# Shaping a minibinder against HcpA

How can a pair of helices cover a surface that mixes oily and charged chemistry? This site on beta-lactamase HcpA, from Morganellaceae, presents aromatic and aliphatic side chains on its helices, with acidic residues in the adjoining loops. A binder has to shield the nonpolar groups from water without stranding the polar ones.

Target sequence: MYYDGKGVKQDYHQAFQWFTKAADKGDATAQGLLGFMYDNGEGVRQNKPLAKKWFGKSCDNGEQAGCTMYKRLNESGY

Starting 94-residue minibinder: SKAKELESILKQAIKMFKDFAKEHPEDEELHEFVGELVLKFLKKVSKEYLKEVEEDDEETKEEIEEILEEAEEELEEIVEELKKAAKKAKKKKS

Folding the sequences together gives this model.
Amino acid sequence: MYYDGKGVKQDYHQAFQWFTKAADKGDATAQGLLGFMYDNGEGVRQNKPLAKKWFGKSCDNGEQAGCTMYKRLNESGY
Amino acid sequence: SKAKELESILKQAIKMFKDFAKEHPEDEELHEFVGELVLKFLKKVSKEYLKEVEEDDEETKEEIEEILEEAEEELEEIVEELKKAAKKAKKKKS
Repeated sequence: MYYDGKGVKQDYHQAFQWFTKAADKGDATAQGLLGFMYDNGEGVRQNKPLAKKWFGKSCDNGEQAGCTMYKRLNESGY
Repeated sequence: SKAKELESILKQAIKMFKDFAKEHPEDEELHEFVGELVLKFLKKVSKEYLKEVEEDDEETKEEIEEILEEAEEELEEIVEELKKAAKKAKKKKS
């Protein structure tokens, strides 16, 4: 499995760029998807604390799935 | 082309979902949450690409809309297959 120098799997590079750009602008959907990527190490190296941060932002910006996942990670001790 | 760029991005998002689901085969609730987010993403990216297309470029607009419809259908098929696989896995554990 090949990664770029930022730890992003090449198969997801273009989608990751879009997720990141939209998430930085406050898009709750993109923030939730970044959360899932980091939570599970899908396309990036797993980072549960960072996933929780993105899920929290997604929740704050109106995405219910982000709220649910934030709560799951918080209750798991992250 | 903008249509080809969009198609690549949508396919990458769907592949991410498929690979994610393989690592969490029994978590139907998680599949539904992620599937819903991916669907919203497909629509949002497609809308952004449509904004970049000239008002009189009907061919590119139609191509983008077809790409989105095909991606939505593929995602729905994956979600249905995941529901069947999750139910089958739960039955084996009972």

All structures and outcomes here are computed rather than measured, reflecting how a structure prediction model rates each variant's interface. Each trial mutates the current lead, initially the starting design, and is compared with it. Mutations always refer to the binder.

## 1. What does K40R do?

K40R sharply reduces predicted binding. Lys40, on the binder's second helix, forms a salt bridge with target Glu63, and arginine keeps both the charge and the bridge. Its tip is broader than lysine's, but the contacts do not explain the loss.

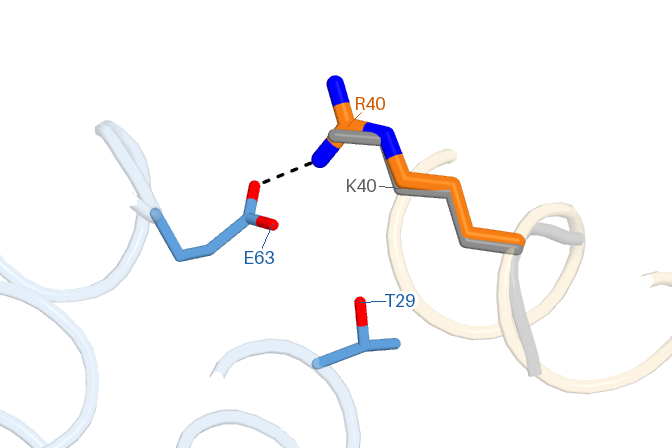
K40R beside target Thr29 and Glu63, with the old side chain gray, the new one orange and target residues blue. These views use one predicted model apiece and draw its polar contacts as dashes; the discussion ignores those that don't recur across predictions.

## 2. How does L37S fare?

Predicted binding falls steeply with L37S. Leu37, on the binder's second helix, nestles among target Thr29, Gly32, Leu33, Phe36, Glu63 and Ala65. Serine only grazes part of this patch, and binder Lys44 loses its hydrogen bond to target Thr29. A small polar group probably leaves this largely nonpolar surface poorly covered.

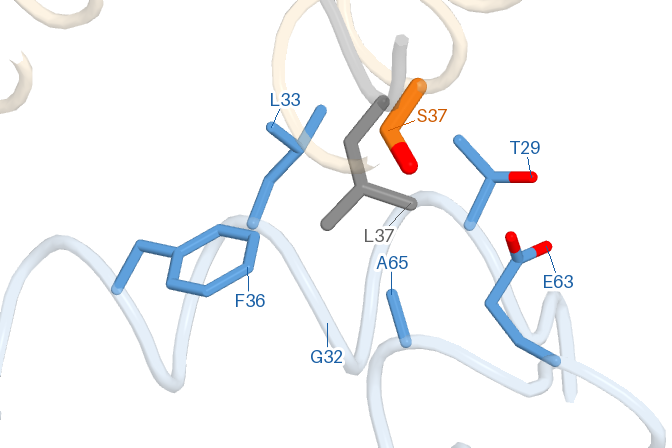
L37S among target Thr29, Gly32, Leu33, Phe36, Glu63 and Ala65.

## 3. What follows from F20H+V34I+L37V?

The combination reduces predicted binding. On the binder's first helix, His20 keeps phenylalanine's contact with target Asn40, adds Phe36 and hydrogen-bonds to Glu42. However, binder Ile34 loses valine's contact with target Phe36, and Val37 retains only target Leu33. Lost packing on the second helix may outweigh the gains.

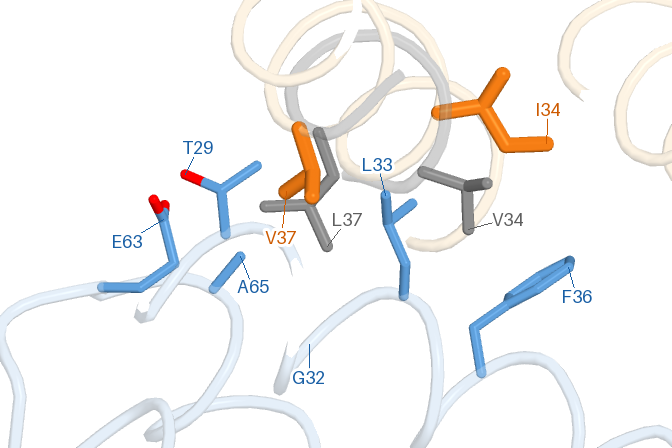
L37V and V34I near target Thr29, Leu33, Phe36 and Ala65.

## 4. What happens with Q12N+F20H+E29Q?

Predicted binding is greatly reduced. Gln12, on the binder's first helix, hydrogen-bonds to target Gln14 and to the backbone of Gln14 and Ala15. The shorter asparagine bonds to the target's Asp11 backbone instead. Binder His20 gains a hydrogen bond to target Asn40, while E29Q removes a salt bridge to target Arg72. Either lost anchor could contribute.

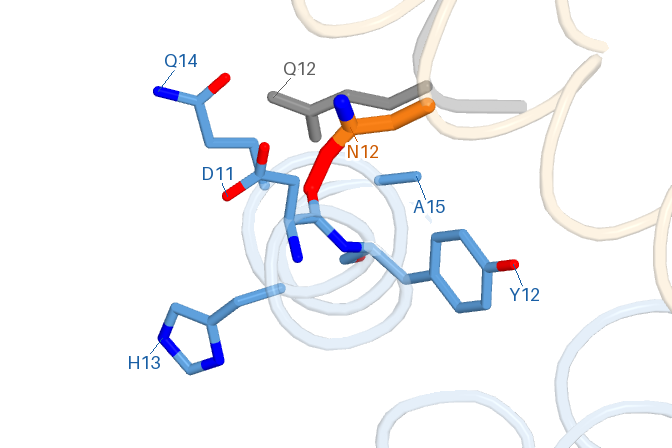
Q12N alongside target Asp11 through Ala15.

## 5. How does the design respond to I9R+D19H+V45F?

These mutations strongly reduce predicted binding. In the current lead, binder Ile9 and Val45 rest against target Trp18, and binder Asp19 hydrogen-bonds to target Tyr12. The variant cannot be placed reliably on the target, so no new contacts are available to explain the result.

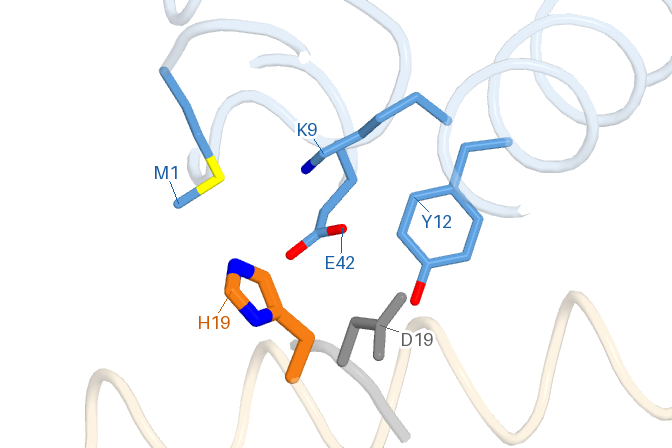
D19H with target Met1, Lys9, Tyr12 and Glu42.

## 6. What is the effect of K40T?

K40T brings a large drop in predicted binding. Threonine is short and neutral, so it cannot reproduce lysine's salt bridge to target Glu63, and the modelled arrangement is uncertain. Since arginine also fares poorly, this position seems to need more than positive charge alone.

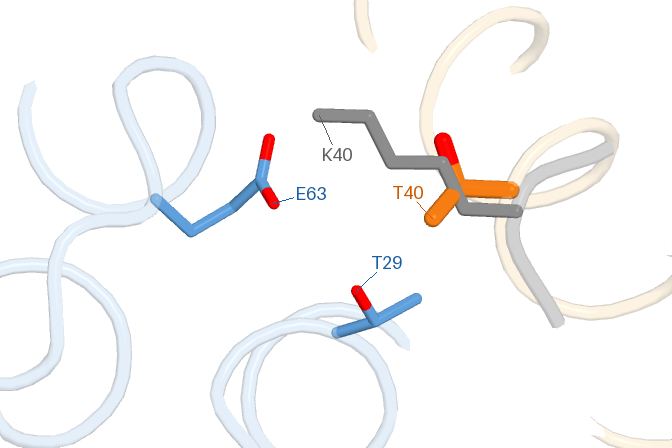
K40T near target Thr29 and Glu63.

## 7. Where does F20D+E23I+L37V take the design?

Predicted binding is far lower, with no dependable placement of the binder. E23I removes a negative charge near target Glu42, but F20D introduces another in place of the ring against target Asn40. L37V again shortens a well-packed side chain. The individual effects cannot be separated.

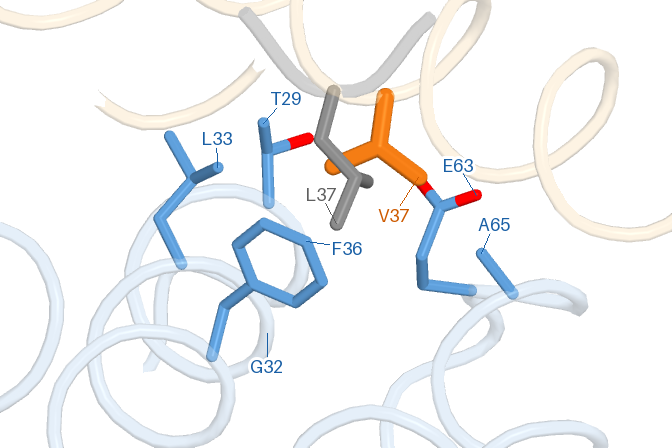
L37V facing target Thr29, Gly32, Leu33, Phe36, Glu63 and Ala65.

## 8. What comes of K15H?

K15H leaves predicted binding essentially unchanged. Lys15, on the binder's first helix, lies against target Asp11 and Tyr12. Histidine only brushes Tyr12, while binder Gln12 gains a hydrogen bond to the target's Asp11 backbone, perhaps compensating. The starting design remains the current lead.

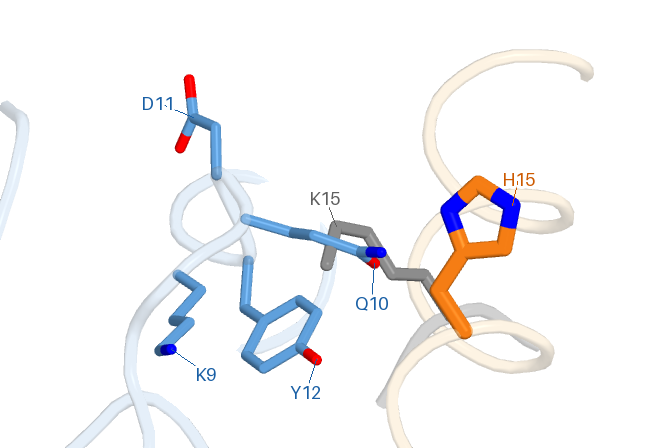
K15H beside target Lys9 through Tyr12.

## 9. How does F20Y compare?

F20Y improves predicted binding and is carried forward. Where phenylalanine touches target Asn40, tyrosine also meets Phe36 and hydrogen-bonds to Asp39. A ring tipped with a hydroxyl plausibly suits this boundary between aromatic and polar surface.

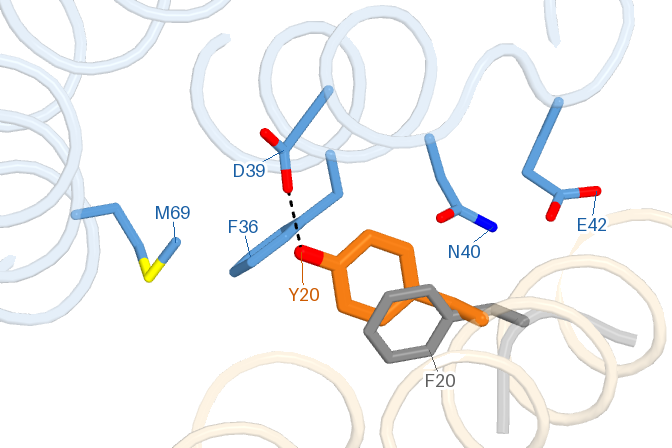
F20Y with target Phe36, Asp39, Asn40 and Glu42.

## 10. What does E29Y change?

Predicted binding is reduced by E29Y. Glu29, early in the binder's second helix, forms a salt bridge with target Arg72, whereas tyrosine merely leans on it. Binder Glu23 also sits near the like charge of target Glu42. Charge pairing appears more useful here than an aromatic contact.

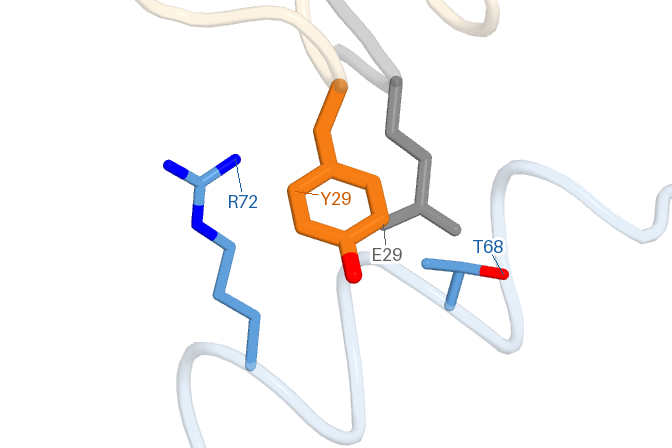
E29Y next to target Thr68 and Arg72.

## 11. What happens with S8N+V34F+F41A?

Predicted binding improves, and all three mutations join the current lead. Binder Asn8 keeps serine's hydrogen bond to target Gln14 and adds packing against it. Binder Phe34 offers target Phe36 a larger nonpolar partner than valine. Binder Ala41 gives up target Trp18 but still meets Phe19 and Leu33.

Nearby, binder Ile9 reaches target Ala15 and binder Ala13 reaches target Phe19, although other contacts disappear, including binder Met16 with that same Phe19. Redistributing bulk may let the helices settle better, but no single mutation can take the credit.

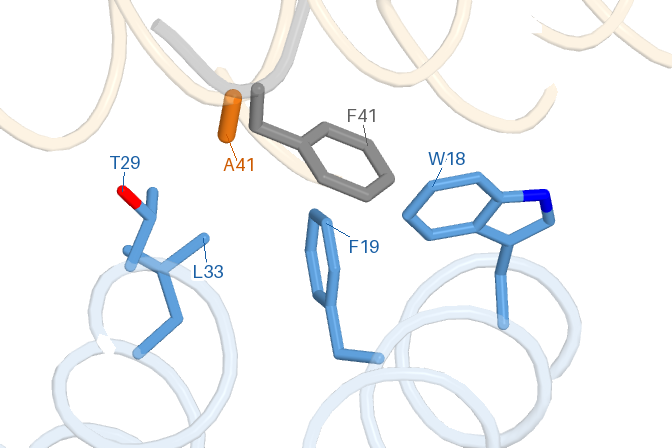
F41A near target Trp18, Phe19, Thr29 and Leu33.

## 12. How does K15M+Y20A+F33L fare?

This set improves predicted binding and becomes the current lead. Binder Met15 keeps lysine's contact with target Tyr12 but not Asp11. Binder Ala20 gives up target Phe36 and Asp39, retaining Asn40 and a backbone hydrogen bond to Glu42. Binder Leu33 covers target Ala65, Thr68 and Met69 without phenylalanine's contact to Phe36, while binder Leu37 picks up target Ala65. Smaller side chains may ease the fit, though the contacts alone do not establish why.

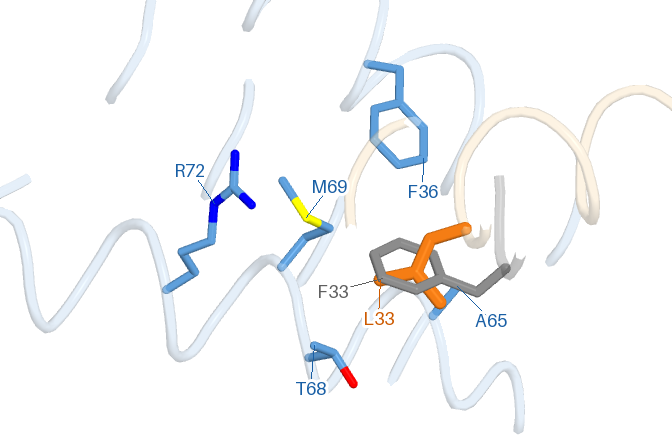
F33L among target Phe36, Ala65, Thr68 and Met69.

## 13. What follows from M15K+L30G+L33I?

Together they reduce predicted binding. Binder Lys15 still touches target Tyr12, and binder Ile33 adds target Phe36 to leucine's contacts. Binder Gly30, however, scarcely reaches the target Phe36 that Leu30 covers, and binder Ala20 loses its backbone bond to target Glu42. Glycine may cost both packing and helix stability, though its effect is not isolated.

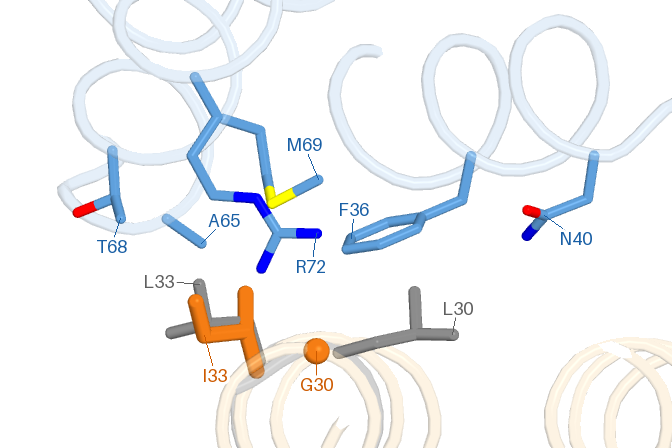
L33I and L30G with target Phe36, Ala65, Thr68, Met69 and Arg72.

## 14. What does A20Y do?

A20Y lowers predicted binding. Tyrosine regains target Phe36 and the hydrogen bond to Asp39 while keeping alanine's contacts, so the contacts do not explain the decline. Tyrosine outperforms phenylalanine in trial 9, yet alanine is preferred in the present setting and stays.

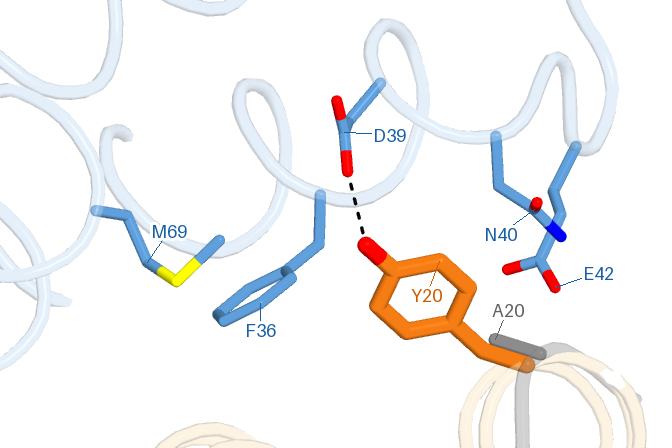
A20Y beside target Phe36, Asp39, Asn40 and Glu42.

## 15. What is the effect of D19R+F34V+V38I?

Predicted binding declines. Binder Arg19 lies against target Glu42 but lacks aspartate's hydrogen bond to Tyr12. Binder Val34 keeps target Phe36 and loses target Leu33, which binder Ile38 now contacts more fully than valine does. Binder Leu37 also slips off target Phe36. The added packing may not repay these losses.

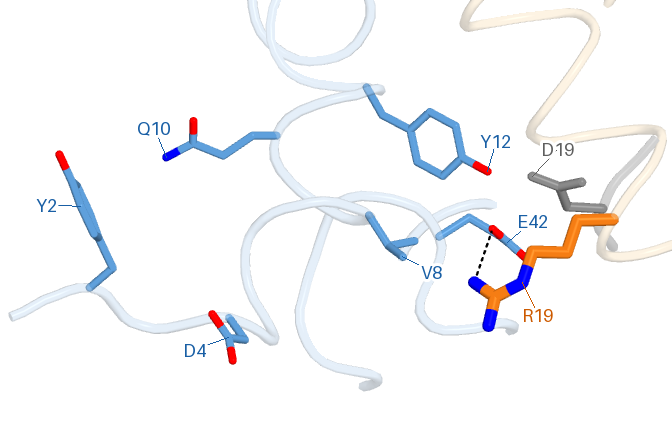
D19R near target Gln10, Tyr12 and Glu42.

## 16. How does Q12H+E23V+F34M compare?

Predicted binding is sharply reduced. Binder His12 still touches target Asp11 and Tyr12 but loses glutamine's hydrogen bonds to Gln14 and Ala15. Binder position 23 has no lasting contact before or after, and binder Met34 keeps target Phe36 while losing Leu33. As in trial 4, the missing glutamine bonds are a plausible cause, unproven because other mutations accompany them.

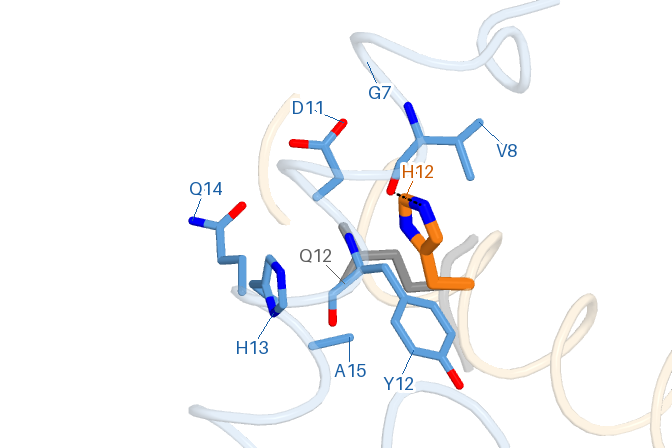
Q12H alongside target Asp11, Tyr12, Gln14 and Ala15.

## What this target wants from a binder

The best design comes from trial 12 and carries S8N+K15M+F20A+F33L+V34F+F41A. Its predicted binding is greatly improved over the start, and its interface is modelled with confidence.

Final sequence: SKAKELENILKQAIMMFKDAAKEHPEDEELHELFGELVLKALKKVSKEYLKEVEEDDEETKEEIEEILEEAEEELEEIVEELKKAAKKAKKKKS

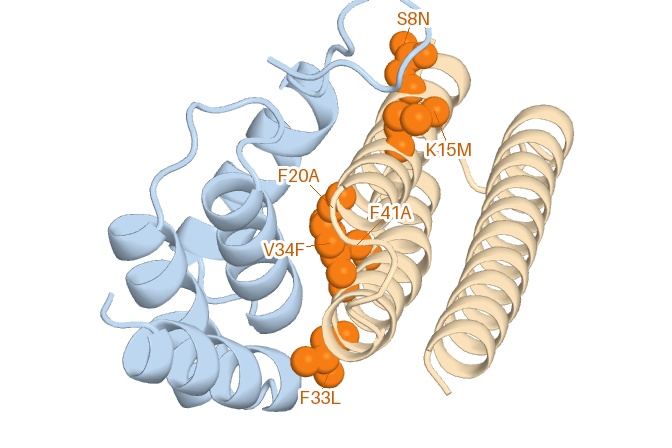
The final complex, with the target pale blue, the binder pale orange and side chains that differ from the start as orange spheres.

On the binder's second helix, the predictions favor leucine at 37 to cover the patch around target Leu33, lysine specifically at 40 opposite target Glu63, and glutamate at 29 opposite target Arg72. Single mutations support each choice. On the first helix, they favor alanine over tyrosine at 20 in the final setting. Combined mutations also suggest keeping binder Gln12 for its bonds to target Gln14 and Ala15, and binder Asp19 for its bond to target Tyr12.

Around these anchors, the favored binder supplies nonpolar side chains: Met15, Leu30, Leu33 and Phe34, with a small Ala41, all supported only in combination. The predictions argue against shortening binder position 37, replacing Lys40 even with arginine, or trading established salt bridges and Gln12's hydrogen bonds for simple packing.